A minibinder against a Streptomyces acyl carrier protein

An exposed leucine stood out at this site on the Streptomyces acyl carrier protein, near the start of a helix with acidic residues on either side. The 93-residue binder lay across it with its first and third helices.

Target sequence: MKSEQSVHQALVALLDRTVEDLAPADIEWDSDLKDDLDIDSLARLEVIAAIEEHWSIKVPEEDAEELHTVRQTVDYIIEATNTPA

Starting binder: SSEEERKRRRQEKLRPIRRILLKGLDKDGPLTPEDLYEQLERQIRKFKSREDRLALERVLERYIRWLEKEGTKIAKEIAKILAELIKKFFESQ

Modelled complex:
């Protein structure tokens, strides 16, 4: 089972790598990926691919389109990693 | 860690690719299809390790799907260029 803290920490590192000049301290739970963190449509695809790689999960495009905030993304990853196929 | 550092360096190599694609999608931009191919090829060549190349291929495949869904003439042309580059660099893997 993946802890919320461990998933959050890994996601923050991933976002920091993707967006130039983004400080980890500025990434908050309620941060909107597009509106607050300036993640453009192509950068978003890089984030999704990195999530799939890091947690060994699949993120269908319809699910990815619903991931707007850091909190939603962490919750999704936890659900996807803890749910048997 | 060395893995974290490697992923950061990989992401730094992806950034120019993303910028080239965004410039190509600008309908008023100066890049011809040939310019796009050449610029993208130059950047893709920088991915040396097996792990980085697999990660790049997955990202390029997501870019292609997104571009095809966008459906504009320009987006479809760029998707075709990326598909050609995948064949060039990844078909034998």
């Amino acid at each position: 089972m993946k802890s919320e803290q461990s998933v959050h920490q890994a996601l923050v590192a991933l976002l920091d790598r993707t967006v130039e000049d983004l400080a980890p301290a500025d990434i908050e739970w309620d941060s909107d990926l597009k509106d607050d963190l300036d993640i453009d449509s192509l950068a978003r695809l890089e984030v999704i691919a990195a999530i799939e790689e890091h947690w060994s999960i699949k993120v269908p495009e319809e699910d990815a389109e619903e991931l707007h905030t850091v909190r939603q993304t962490v919750d999704y990853i936890i659900e996807a990693t803890n749910t048997p196929a | 860690s060395s893995e974290e550092e490697r992923k950061r360096r990989r992401q730094e190599k992806l950034r120019p690719i993303r910028r080239i694609l965004l410039k190509g999608l600008d309908k008023d931009g100066p890049l011809t299809p040939e310019d796009l191919y050449e610029q993208l090829e130059r950047q893709i060549r920088k991915f040396k390790s097996r792990e980085d190349r697999l990660a790049l291929e997955r990202v390029l495949e997501r870019y292609i799907r997104w571009l095809e869904k966008e459906g504009t003439k320009i987006a479809k042309e760029i998707a075709k260029i990326l598909a050609e580059l995948i064949k060039k660099f990844f078909e034998s893997q």

That leucine was the target's Leu42, and its acidic neighbours were Asp40 and Glu46. The structures and binding effects were all computed rather than measured, and may be mistaken. Each round made one or two swaps in the best design so far, the incumbent, and was judged against it.

Round 1. R62Q was predicted to yield a far looser binder and was dropped. On the binder's third helix, Arg62 had lain against target Ile48, paired with Glu52 and hydrogen-bonded to the Val59 backbone. Glutamine kept only a hydrogen bond to Glu52, so it probably gave up both charge pairing and nonpolar contact with little in return.

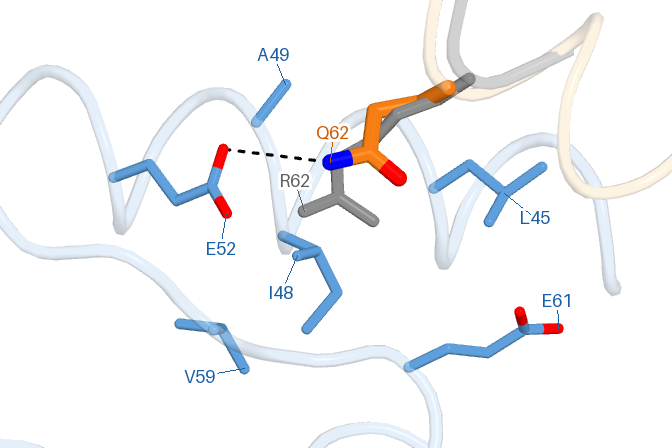
R62Q beside target Ile48, Glu52 and Val59, with the old side chain gray, the new one orange and target residues blue. Dashes in these pictures mark polar contacts in a single prediction; the description keeps to bonds found in a majority of the models.

Round 2. The R18A and L22F mutant was expected to bind far less avidly than the incumbent. On the first helix, binder Arg18 had bridged target Asp40 and Glu46, bonded to the Thr18 backbone and covered Leu42 and Ala43, while binder Leu22 also touched Leu42. The mutant could not be placed reliably on the target, so neither swap could be singled out.

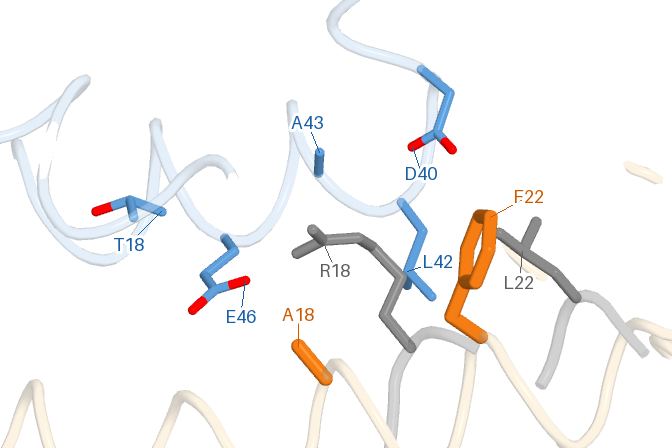
R18A and L22F, with target Thr18, Asp40, Leu42, Ala43 and Glu46.

Round 3. Predicted binding with R65H held, and the incumbent stayed. Arg65, on the binder's third helix, had formed a salt bridge with target Glu61, which histidine only grazed. That ion pair apparently added little, as is common where water competes for surface charges.

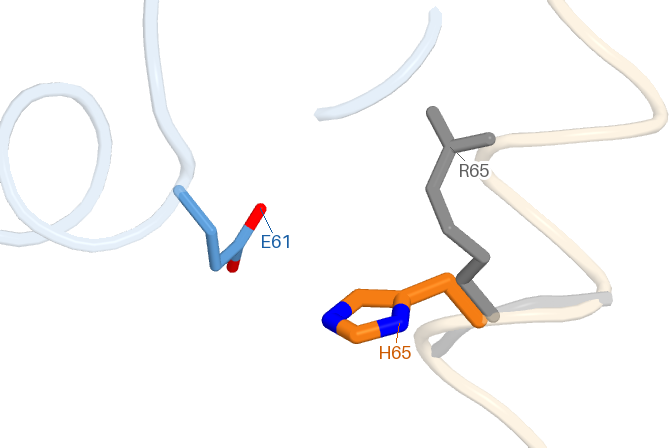
R65H opposite target Glu61.

Round 4. R10N seemed to hurt modelled binding badly. Arg10 had reached from the binder's first helix to pair with target Glu53, whereas the shorter, neutral asparagine found no lasting partner. Nearby, binder Gln11 gained hydrogen bonds, but binder Lys7 left target Arg17 and binder Arg8 lost its bridge to target Asp16. The Glu53 pair may have helped seat this stretch of helix.

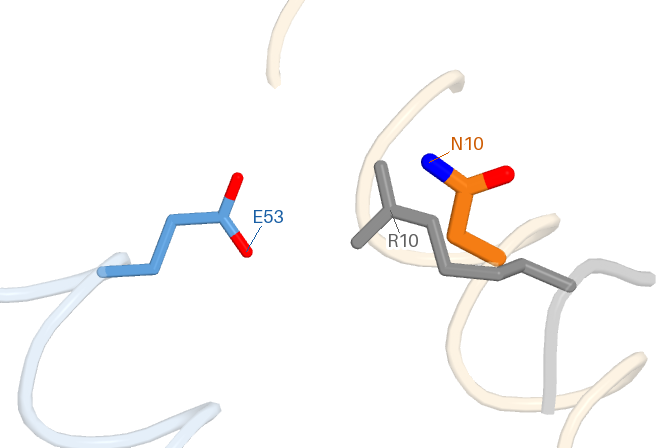
R10N opposite target Glu53.

Round 5. K7Y gave a binder computed to be much looser. Tyrosine preserved the first-helix lysine's contact with target Arg17, and added contact with Ala50 and a hydrogen bond to Thr18. However, binder Arg8 lost target Asp16, and binder Gln11 lost target Arg17 and Glu46. Making room for the ring probably cost more than its new contacts repaid.

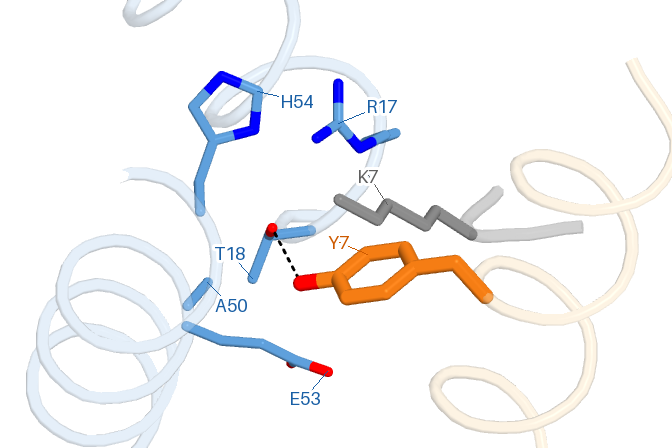
K7Y among target Arg17, Thr18 and Ala50.

Round 6. The E4D mutant was predicted to bind much as the incumbent did, and was not kept. Near the start of the binder's first helix, glutamate and aspartate alike only brushed target Arg17. With the charge preserved, a shorter side chain presumably had little to lose.

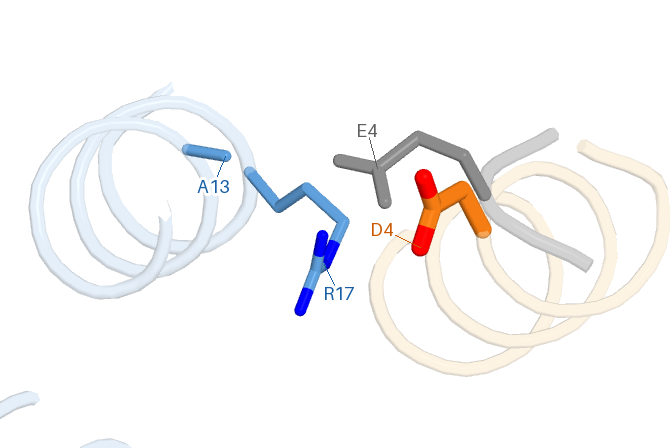
E4D near target Ala13 and Arg17.

Round 7. With R8H and R18H, computed binding worsened sharply. On the binder's first helix, His8 still touched target Arg17 but made no bridge to Asp16. Binder His18 stayed against target Leu42 and Ala43, with hydrogen bonds replacing the salt bridges to Asp40 and Glu46. Short and mostly neutral, histidine seemed a poor stand-in for arginine, though the cost could not be divided between the sites.

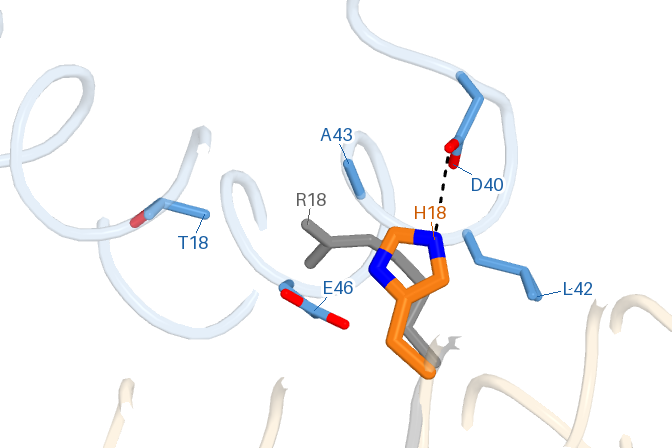
R18H with target Asp40, Leu42, Ala43 and Glu46.

Round 8. E4R with Q11E appeared to do great harm to predicted binding. Binder Arg4 lost the faint contact that glutamate had made with target Arg17. Further along the first helix, Glu11 put a negative charge beside target Glu46, where glutamine had made a hydrogen bond, and the bridges to target Asp16 and Asp40 disappeared. Repulsion was a plausible cause, but neither swap was tested alone.

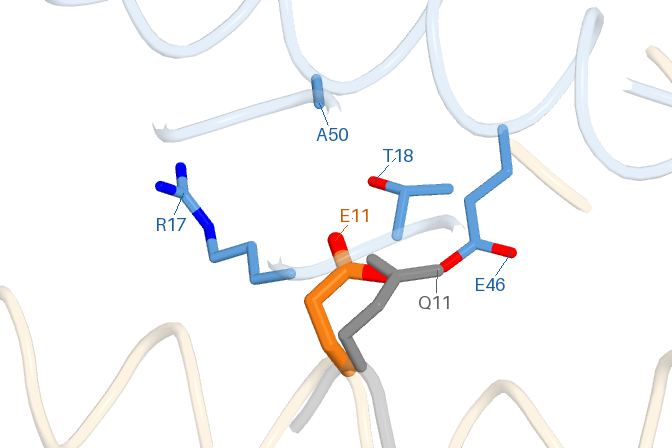
Q11E beside target Arg17, Thr18 and Glu46.

Round 9. Q11Y and Y63L together yielded what was modelled as a far weaker binder. Binder Gln11 and Tyr63 had both hydrogen-bonded to target Glu46, from the first and third helices respectively, and the tyrosine ring had covered target Leu42 and Leu45. No dependable arrangement of the complex emerged, leaving no new contacts to interpret.

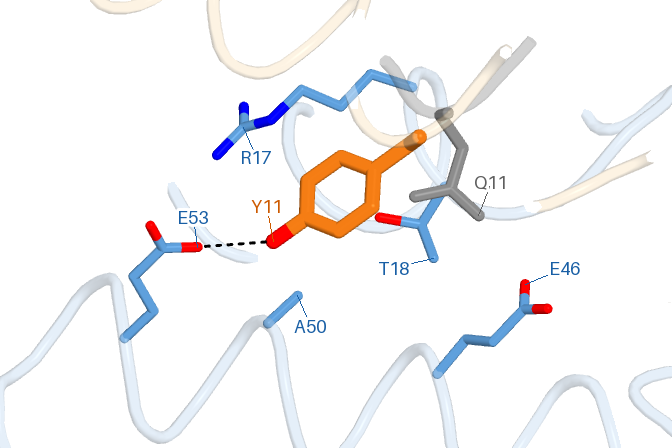
Q11Y with target Arg17, Thr18 and Glu46.

Round 10. The A55H mutant was expected to bind more avidly, and it became the incumbent. Ala55, on the binder's third helix, had scarcely reached target Glu53. Histidine lay against Ala49, Ala50 and Glu53 of the target. Two alanines leave room on a helix surface, and the ring likely helped by filling it.

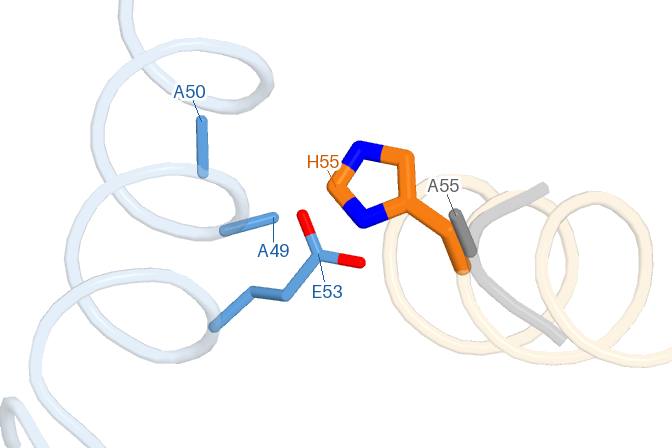
A55H against target Ala49, Ala50 and Glu53.

Round 11. Modelled binding with Q11A held level, so the A55H incumbent remained. On the first helix, alanine still touched target Arg17 but gave up Thr18 and the hydrogen bond to Glu46. Binder Tyr63 also lost its bond to Glu46, and binder Arg18 its bridge to target Asp40. The contacts did not explain why so much was tolerated, but the glutamine itself looked dispensable.

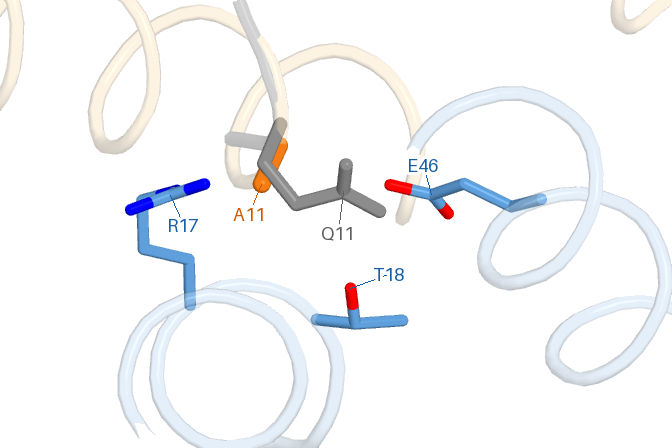
Q11A beside target Arg17, Thr18 and Glu46.

Round 12. Y63S looked severely damaging to computed binding. From the third helix, binder Tyr63 had spanned target Leu42, Leu45 and Glu46, whereas serine hardly reached Leu45. Polar contacts with target Glu46 and Asp40 went too, but similar losses had been tolerated in round 11. That pointed to the ring's packing as the likelier source of its value.

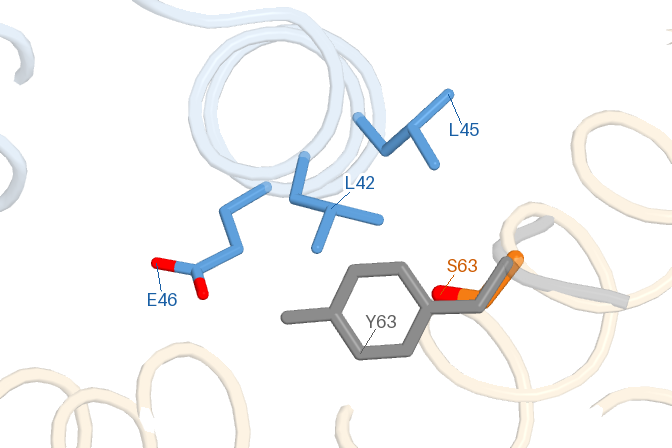
Y63S facing target Leu42, Leu45 and Glu46.

Round 13. K7I and R18E, applied to the incumbent, were predicted to loosen binding greatly. On the first helix, binder Ile7 still touched target Arg17, without lysine's like charge. Binder Glu18 kept contact with target Leu42 but set a carboxylate beside Asp40 and Glu46, where arginine had made two salt bridges. The charge reversal was the more probable cause, although it was not isolated.

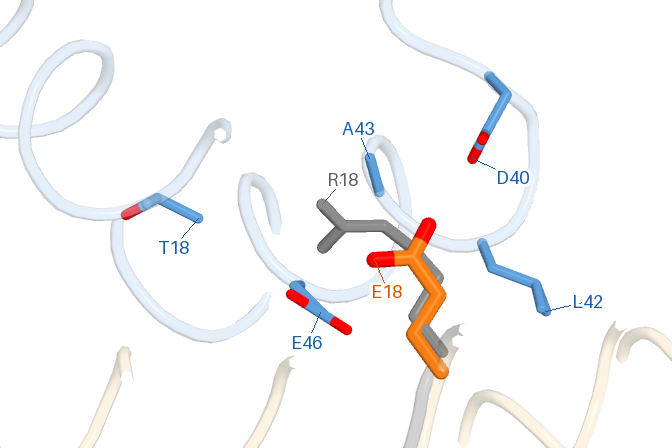
R18E with target Asp40, Leu42 and Glu46.

Round 14. The L14E and R62H mutant was expected to bind about as well as the incumbent, and was not adopted. On the binder's first helix, Glu14 replaced leucine's contact with target Glu46 by a like-charge approach. Binder His62 traded the salt bridge to target Glu52 for a hydrogen bond and shifted from Ile48 onto Leu45 and Ala49. The new packing may have offset the poorer electrostatics.

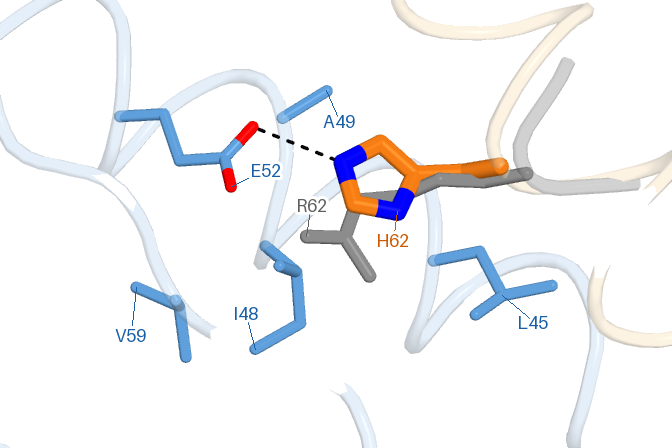
R62H among target Leu45, Ile48, Ala49 and Glu52.

Round 15. Predicted binding with R18K and R62N fell steeply. Binder Lys18 kept target Asp40 and Leu42 but lost Glu46 and Ala43, and binder Leu21 slipped off Leu42. Binder Asn62 touched target Leu45 and bonded to its backbone, leaving Ile48, Glu52 and Val59. Lysine lacks arginine's broad, forked head, and asparagine is small and polar, so either swap could have contributed.

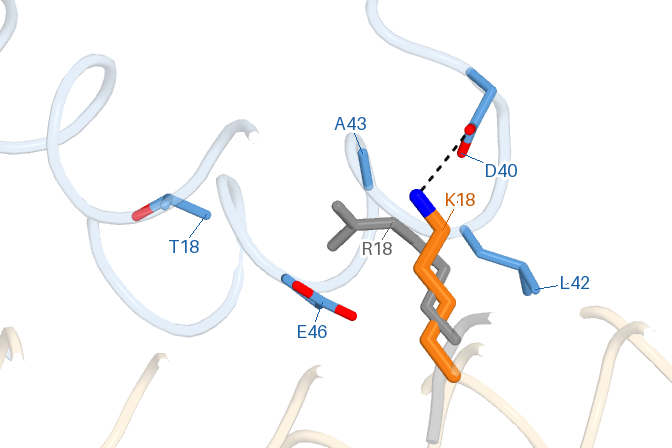
R18K with target Asp40, Leu42, Ala43 and Glu46.

Round 16. L21V with R62L seemed to help computed binding, and both were carried forward. On the first helix, binder Val21 touched target Leu42 as leucine had. Binder Leu62 gave up arginine's polar contacts and settled against target Leu45, Ile48 and Ala49. A hydrophobic side chain probably suited this patch, which would fit the poor showing of glutamine, though the valine's share remained unknown.

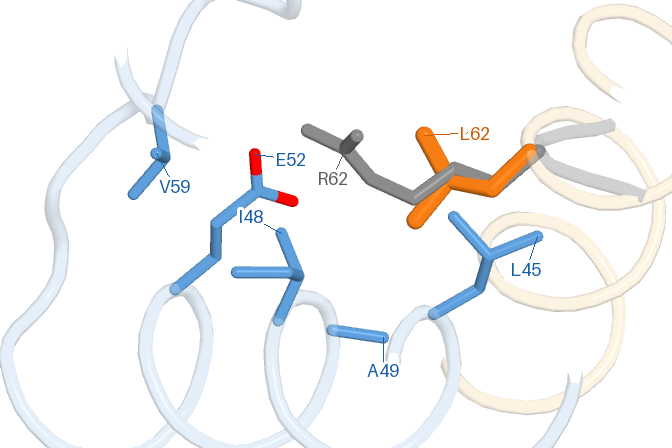
R62L among target Leu45, Ile48, Ala49 and Glu52.

The best design overall carried L21V, A55H and R62L. It was predicted to bind far better than the starting binder, with a confidently modelled interface.

Final binder: SSEEERKRRRQEKLRPIRRIVLKGLDKDGPLTPEDLYEQLERQIRKFKSREDRLHLERVLELYIRWLEKEGTKIAKEIAKILAELIKKFFESQ

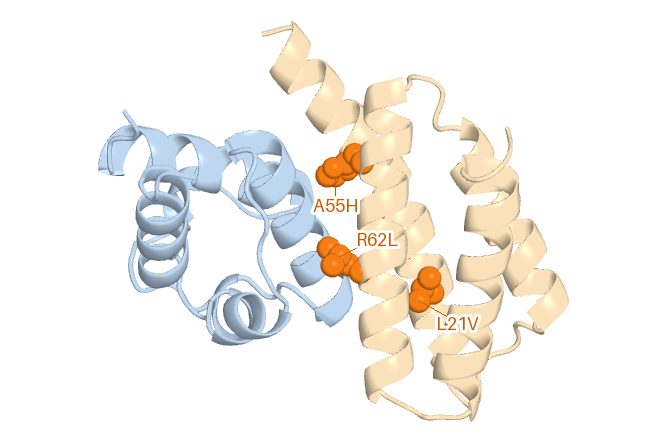
The whole final complex, with the target pale blue, the binder pale orange and the side chains that differ from the start as orange spheres.

For this target, the predictions favored nonpolar cover along the helix bearing Leu42, bordered by positive charges. On the binder's third helix, that meant a large ring at position 63 over target Leu42 and Leu45, and histidine at 55 over target Ala49 and Ala50, both supported by single swaps. Leucine at 62, against target Leu45, Ile48 and Ala49, was favored together with valine at 21. Binder Leu22 and Trp66 completed the cover of target Leu42.

On the binder's first helix, the predictions favored arginine at 10 for target Glu53, and probably at 8 for target Asp16 and at 18 for target Asp40 and Glu46. Every design that replaced Arg18 fared far worse, although each carried a second swap. Binder positions 4, 11 and 65 tolerated aspartate, alanine and histidine respectively. The changes to avoid were tyrosine at 7, a small residue at 63, a neutral amide at 10 or 62 and, on the evidence of paired swaps, an acid at 11 or 18 facing the target's Glu46.